Designing a minibinder for a SnoaL-like domain-containing protein

The target is a SnoaL-like domain-containing protein, or possibly one domain of it, with this sequence: MNTQDVANQWKTMCEQGKNLECIEQLYAENIVSREMPGMPNEVTTGKQNVWNKSKAWEDSVESVHASEIGEPVVAGNFFTAKMGFDCTFKEGGRQKMEEVCVYEVKDGKITSEQYFYSMP

The starting design is a 91-residue helical minibinder: MTPSEREFRDLQRQMLAAIHLFAGQLWFRLASQLAFLAAQFKDVGERLRREGNHRNARRARAWERAVKRFRRGGARLPESVVRALEADARQ

Here is the predicted structure of the unmutated complex.
């Protein structure tokens, strides 16, 4: 799969709510996942750890009111997309947020992801 | 200091940073990160216990509970609890 194929499959799976399956199928075993500087778990390495982090997010959500997965933009072996969420969390109440993630692709797998969002 | 003790101190630093930087802000990103951080405290505590470091294993369990309380409170803790965690981290 080339980078465009990975981006397309990523978008399809995310729109279907198959986020854990996306990690299982599209992420490299040695994935590096980065949050904004200064966040707890700023860098998470390894497919199992990234899966566990995504599972914890899913378990924290009471309901999803809206989500938007933007059309991926591909450049070389990278793709990026805007993601928007309006969720009620079990312990944090209702939050609306937008983020951008940049994905790096090698050999048909996502090898890095970096999240960007507004910081205080 | 052992690798497990170093990891425990690193997790303490991350929790204190979260408390001070995110007083109710960025909850969307923090929800999963705090759940993961709580799991990391639990895991390091179990390793410390197996290594015979029972004092630090009990401290790690207390830090796990504090993270869960922080998460449950929408990224807020009473100042007295924050001061206790800060004092514990200096040990």
């Amino acid at each position: 799969m080339n980078t465009q194929d990975v981006a397309n499959q990523w978008k399809t799976m995310c729109e279907q709510g198959k986020n854990l399956e996306c990690i299982e199928q599209l992420y490299a075993e040695n994935i590096v996942s980065r949050e904004m500087p200064g966040m707890p778990n700023e860098v998470t390495t390894g497919k199992q750890n990234v899966w566990n982090k995504s599972k914890a997010w899913e378990d924290s959500v009471e309901s999803v009111h809206a989500s938007e997965i933007g059309e991926p933009v591909v450049a070389g072996n990278f793709f990026t997309a805007k993601m928007g969420f309006d969720c009620t969390f079990k312990e944090g109440g209702r939050q609306k947020m937008e983020e951008v993630c940049v994905y790096e692709v090698k050999d048909g797998k996502i090898t890095s992801e970096q999240y960007f969002y507004s910081m205080p | 200091m052992t690798p497990s003790e170093r990891e425990f101190r690193d997790l303490q630093r991350q929790m204190l940073a979260a408390i001070h930087l995110f007083a109710g802000q960025l909850w969307f990103r923090l929800a999963s990160q705090l759940a993961f951080l709580a799991a990391q405290f639990k895991d390091v505590g179990e390793r410390l216990r197996r290594e015979g470091n029972h004092r630090n294993a009990r401290r790690a369990r207390a830090w796990e509970r504090a993270v869960k309380r922080f998460r449950r409170g929408g990224a807020r803790l009473p100042e007295s609890v924050v001061r206790a965690l800060e004092a514990d981290a200096r040990q």

The target's site includes a nonpolar patch formed by Trp57, Phe85, Cys87, Phe89 and Met97, and a helix face bearing Asn52, Lys53 and Ala56. Target loops add the stretch from Glu35 to Asn41, along with Glu91, Gly92 and the chain end at Met119 and Pro120.

None of these binders has been made or tested, so all structures and binding effects are predictions. Each step alters the incumbent, the best design so far.

1. What does Leu21Arg, in the binder's first helix, do? It gives a far better predicted binder, which becomes the incumbent. Leu21 only grazes target Gly38 and Pro120, whereas arginine hydrogen-bonds to the backbone of target Pro37. A long hydrogen-bond donor plausibly suits this loop's exposed backbone. Nearby shifts may also matter: binder Phe22 gains target Gly38, binder Ala18 eases off target Pro40, and binder Trp27 leaves target Phe89 for Met39 and Met119.

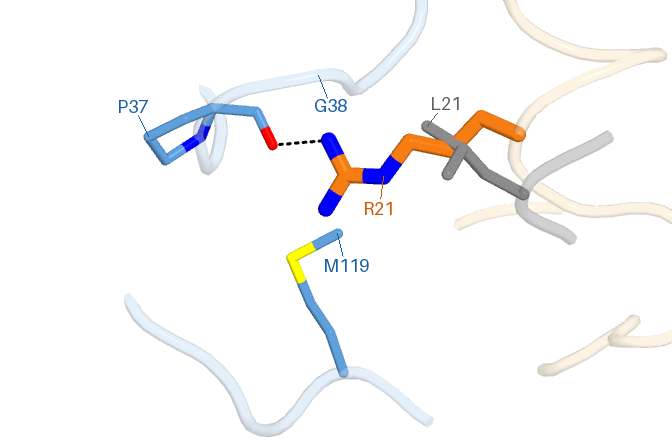
Leu21Arg is shown with the old side chain in gray, the new one in orange, and target Pro37, Gly38 and Met119 in blue. Here and below, any dashes link polar atoms that lie close in one sampled model; the discussion ignores those that don't recur across predictions.

2. How do Lys68Gly and Arg71Met, both in the third helix, fare together? Predicted binding is improved, and both are carried forward. Position 68 scarcely reaches target Glu91 in either form. Arg71 only skims target Ser60, Phe89 and Glu91, but methionine settles against Glu91, and the backbones of binder Arg72 and target Glu91 form a hydrogen bond. A closer fit to this loop may explain the gain, though this step cannot separate the substitutions.

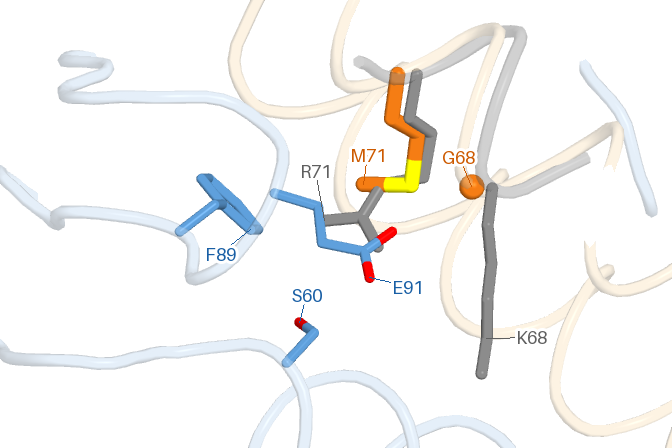
Arg71Met and Lys68Gly are shown with target Ser60, Phe89 and Glu91.

3. What follows from Gln25Phe, in the loop after the first helix, with Phe36Ile in the second helix? The result is a far poorer predicted binder, and the incumbent stays. Position 25 rests on target Pro120 either way. Phe36 spans target Asn41, Asn52, Lys53 and Ala56, while isoleucine reaches only Lys53 and Ala56. Binder Phe28 also loses packing against target Cys87, Gln95 and Lys96, suggesting a disturbance that extends along the helix.

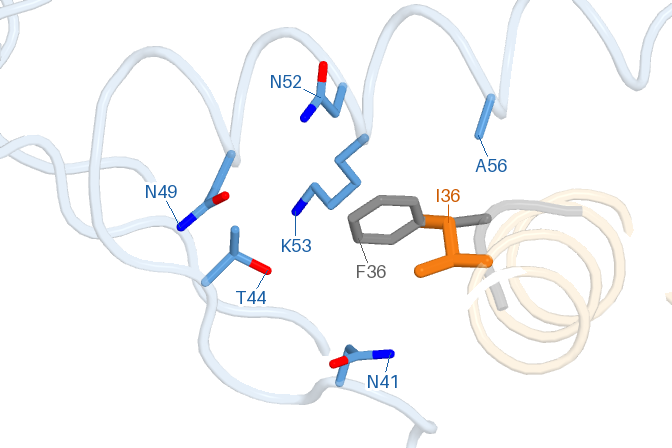
Phe36Ile is shown with target residues including Asn41, Asn52, Lys53 and Ala56.

4. What is the effect of Arg29Gly, in the second helix? Predicted binding is essentially unchanged, and Arg29 is retained. Glycine gives up salt bridges to target Glu35 and Glu99 and packing against Tyr115 and Tyr117. It also removes a positive charge near target Lys53, while binder Ser32 and Gln33 gain hydrogen bonds to target Trp57 and Glu35, respectively. These changes may offset the losses.

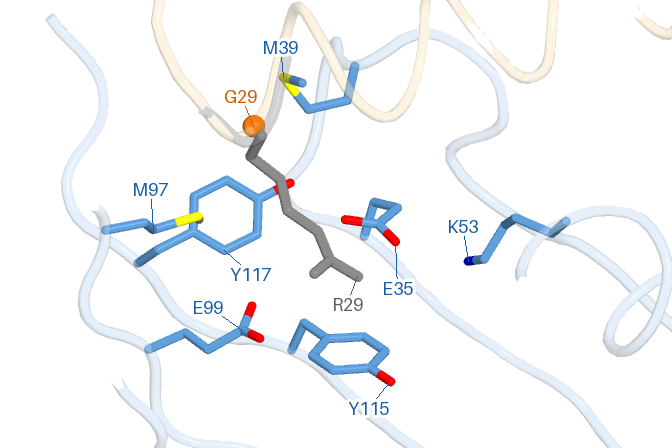
Arg29Gly is shown with target residues including Glu35, Lys53, Glu99, Tyr115 and Tyr117.

5. How does Phe36Thr compare with the incumbent? It is a poorer predicted binder and is set aside. Threonine keeps only target Lys53 from the surface the ring covers, and binder Gln33 trades its hydrogen bond to the backbone of target Pro40 for one to Glu35. A small polar side chain probably cannot bridge the target's helix and loop as phenylalanine does.

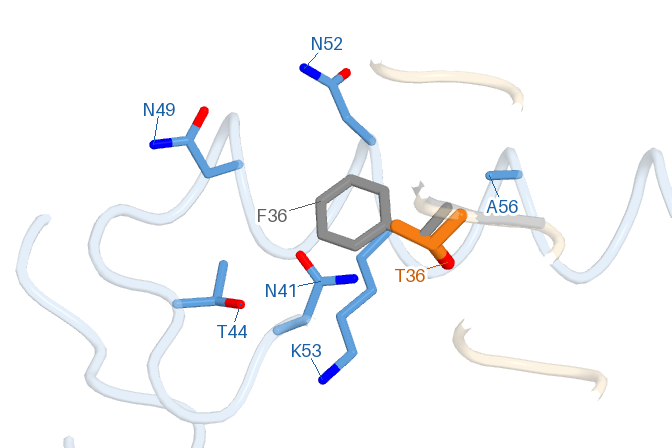
Phe36Thr is shown with target residues including Asn41, Asn52, Lys53 and Ala56.

6. What happens with Phe28Met and Gln33His, both in the second helix? Predicted binding is greatly reduced, so neither is kept. Methionine still meets target Phe89, Gln95 and Met97 but loses Trp57, Phe85, Cys87 and Lys96, apparently filling the patch less fully than a ring. Histidine hydrogen-bonds to target Glu35 instead of the Pro40 backbone. Either substitution, or both, could be responsible.

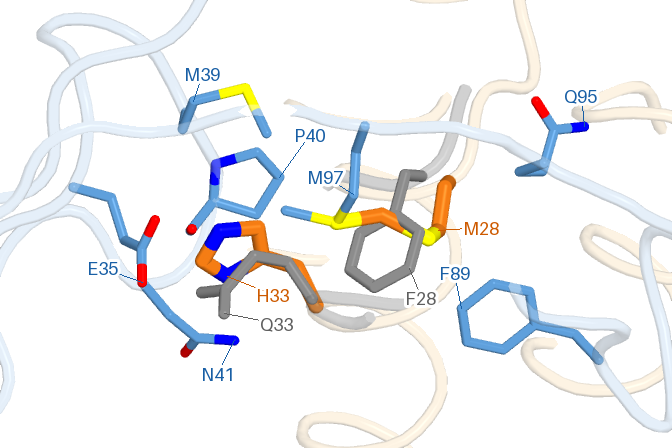
Phe28Met and Gln33His are shown with target residues including Glu35, Pro40, Phe89 and Met97.

7. Where does pairing Phe28Val with Phe36Leu lead? This is a far poorer predicted binder, and the incumbent stands. Valine packs only against target Gln95, leaving the nonpolar patch. Leucine keeps target Lys53 and Ala56 and adds Trp57, but loses Asn41 and Asn52. The hydrogen bond from binder Gln33 to target Pro40 also goes. Smaller aliphatic groups seem unable to replace both rings, though the share of each is unknown.

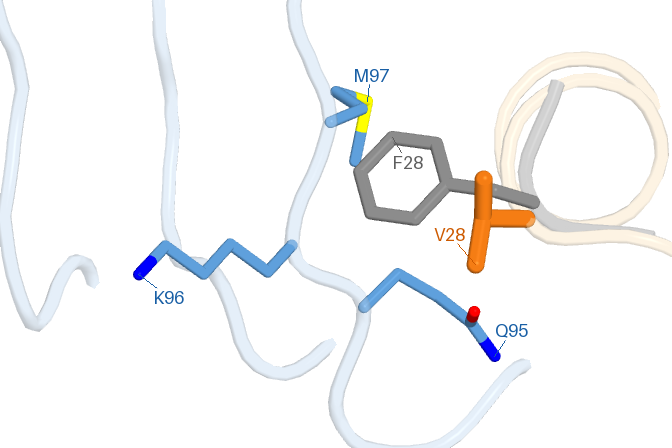
Phe28Val is shown with target Gln95, Lys96 and Met97, the old binder laid onto the new pose.

8. What does Trp27Ser do in the loop before the second helix? It improves predicted binding and joins the incumbent. Tryptophan lies against target Met39, Met119 and Pro120, whereas serine merely brushes target Gln95, so the contacts do not explain the gain. Perhaps a small polar residue lets the binder's loop sit more easily.

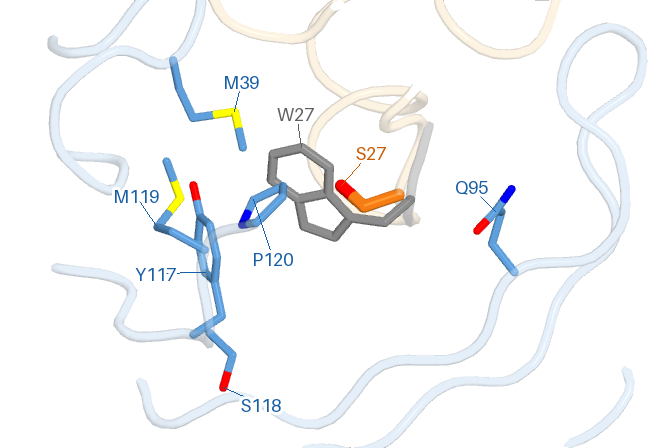
Trp27Ser is shown with target residues including Met39, Gln95, Met119 and Pro120.

9. How does the design respond to Ala31Gln with Gln33Ile, in the second helix? Predicted binding is sharply reduced, and both are dropped. Position 31 contacts target Phe89 before and after. Isoleucine lies against target Glu35, Met39 and Pro40, but its side chain cannot make glutamine's hydrogen bond to the Pro40 backbone. Binder Leu30 loses target Pro40 too. The missing bond is a plausible cause, although added bulk at position 31 may contribute.

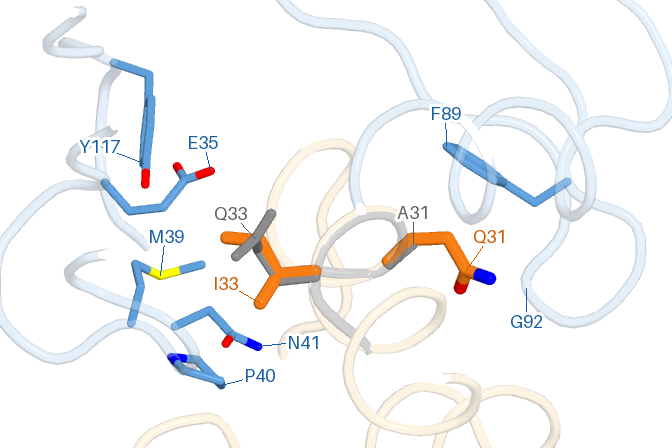
Gln33Ile and Ala31Gln are shown with target residues including Glu35, Met39, Pro40 and Phe89.

10. What comes of Gly68Lys, which restores the starting residue? Predicted binding stays about the same, and glycine remains. Lysine packs against target Glu91, which glycine hardly reaches, to no evident benefit. This suggests that the gain in step 2 comes mainly from Arg71Met.

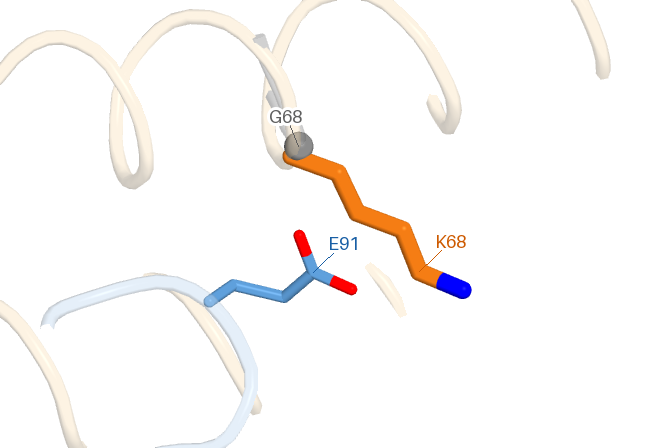
Gly68Lys is shown with target Glu91.

11. What about Ala75Gly, in the loop after the third helix? It gives a comparable predicted binder and is not adopted. Neither residue makes lasting contact with the target, so the methyl group probably adds little to the interface.

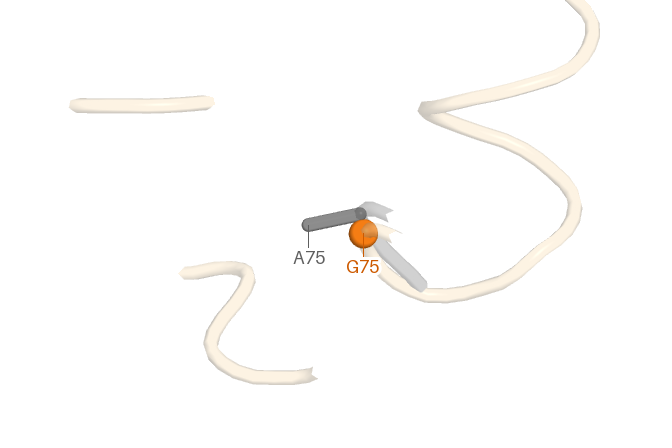
Ala75Gly is shown with no target residue close enough to be drawn.

12. How does Gln25Phe fare alone? Predicted binding is effectively unchanged, and Gln25 stays. Both side chains lie against target Pro120, and the ring finds no new partner. That points to Phe36Ile as the likely cause of the loss in step 3, although the incumbent has since acquired Ser27.

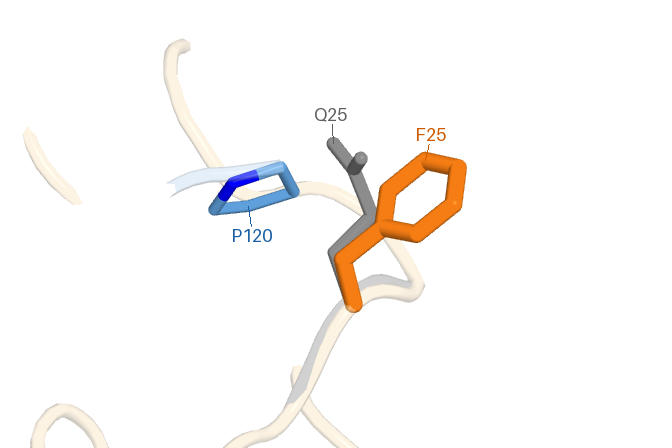
Gln25Phe is shown with target Pro120.

13. What does Gln33Tyr do? It makes a much poorer predicted binder and is discarded. Tyrosine lies along target Met39, Pro40 and Asn41 but lacks glutamine's contact with Glu35 and its bond to the Pro40 backbone. Binder Gln14 also loses its hydrogen bond to the backbone of target Asn41, while binder Phe22 and Gln25 lose target Gly38 and Pro120, respectively. Histidine, isoleucine and tyrosine all forfeit the Pro40 bond, suggesting that this loop suits glutamine's reach and amide group.

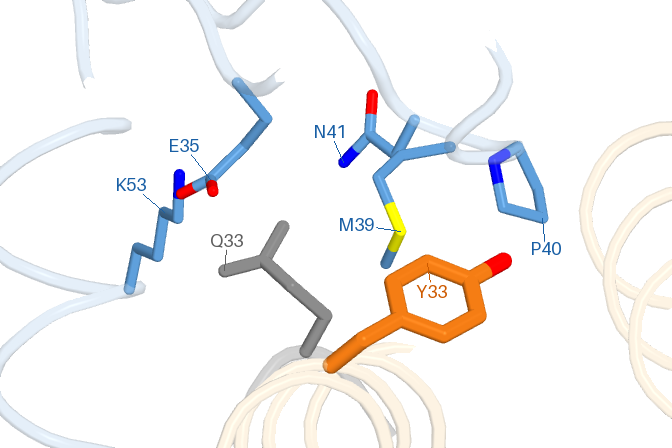
Gln33Tyr is shown with target Glu35, Met39, Pro40, Asn41 and Lys53.

14. What is the result of Ala18Leu, in the first helix? Predicted binding is greatly reduced, so alanine is kept. Leucine presses against target Pro40, which alanine only grazes, and binder Ala17 and Arg21 gain contacts on the same loop. However, binder Gln14, Phe22 and Gln25 suffer the same losses as in step 13. The extra bulk may shift how the binder sits on this loop.

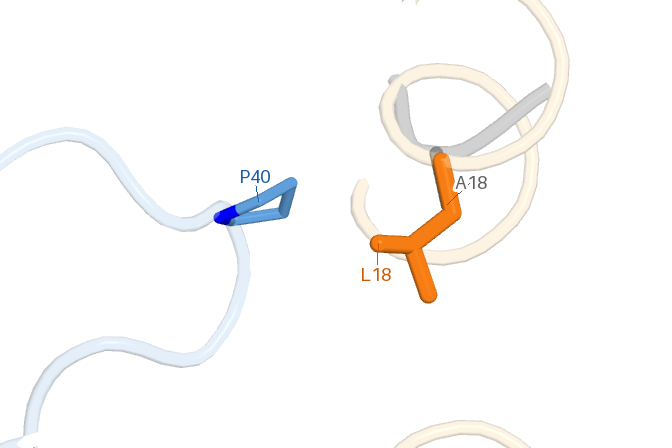
Ala18Leu is shown with target Pro40.

15. How do Ile19Thr, in the first helix, and Gln25Arg behave together? They leave predicted binding about level, and neither is carried forward. Position 19 has no persistent target contact in either form, and arginine rests on target Pro120 as glutamine does. That contact seems to accept amide, aromatic and charged side chains alike.

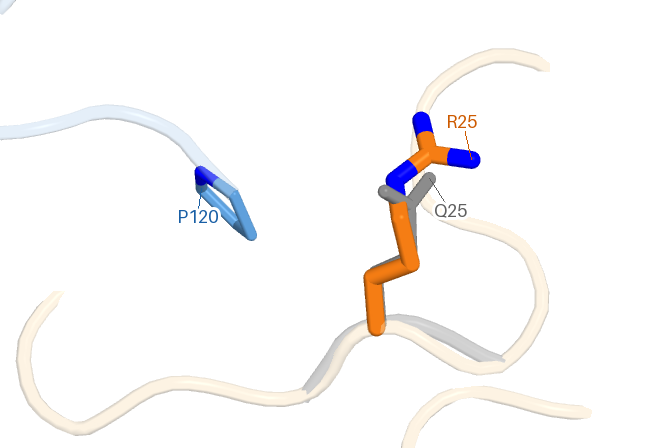
Gln25Arg is shown with target Pro120.

16. What happens with Phe28Tyr? The design is a similar predicted binder, and Phe28 stays. Tyrosine preserves the packing against target Phe85, Cys87, Phe89, Gln95, Lys96 and Met97, and exchanges packing against Trp57 for a hydrogen bond to it. Set beside steps 6 and 7, this suggests that the aromatic ring matters and the hydroxyl is tolerated.

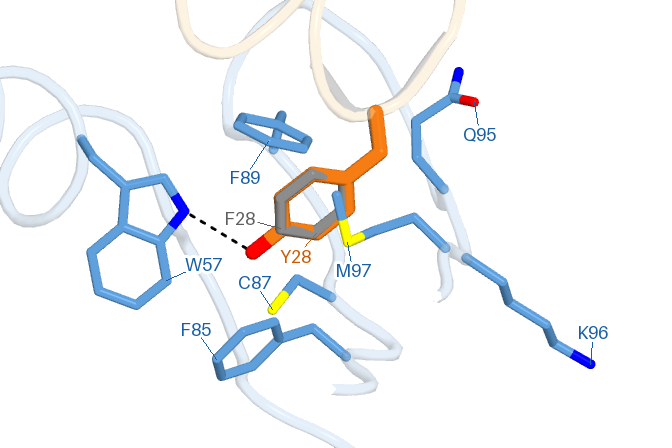
Phe28Tyr is shown with target residues including Trp57, Phe85, Phe89 and Met97.

17. What is the effect of Arg72Lys, in the third helix? Predicted binding is practically unchanged, and the incumbent stands. Lysine loses arginine's salt bridge to target Glu91 but keeps the packing and the hydrogen bond between the backbones. The salt bridge therefore appears dispensable.

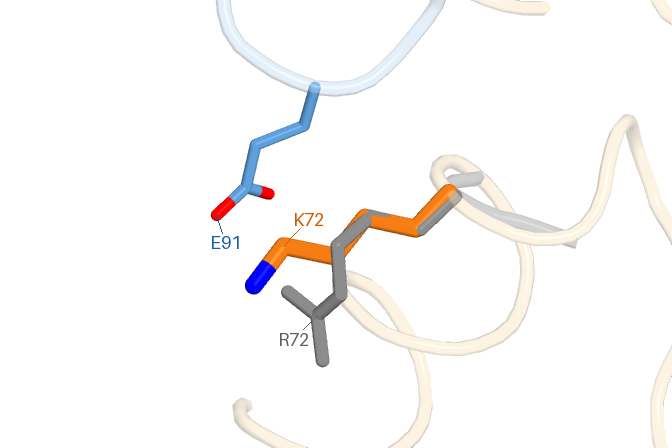
Arg72Lys is shown with target Glu91.

The best design carries Leu21Arg, Trp27Ser, Lys68Gly and Arg71Met. It is a far better predicted binder than the starting design, and its interface is modelled with confidence.

Its sequence is: MTPSEREFRDLQRQMLAAIHRFAGQLSFRLASQLAFLAAQFKDVGERLRREGNHRNARRARAWERAVGRFMRGGARLPESVVRALEADARQ

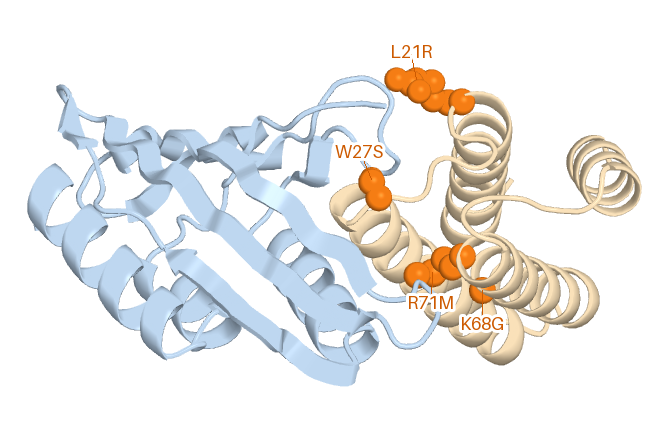
The final complex is shown with the target in pale blue, the binder in pale orange, and the side chains that differ from the start as orange spheres.

The predictions favor an interface carried by the binder's second helix. Position 28 suits phenylalanine or tyrosine in the target's nonpolar patch, although smaller residues appear there only in paired substitutions. Position 33 suits glutamine, bonded to the backbone of target Pro40, and position 36 suits phenylalanine, spanning target Asn41 and the nearby helix. Around this core, the predictions favor arginine at 21 reaching the backbone of target Pro37, small residues at 18 and 27, and probably methionine at 71 against target Glu91.

Binder positions 19, 25, 29, 68, 72 and 75 tolerate the substitutions tried, even where salt bridges are lost. The changes to avoid, on these predictions, are shrinking the rings at 28 and 36, replacing Gln33, and crowding target Pro40 with bulk at position 18.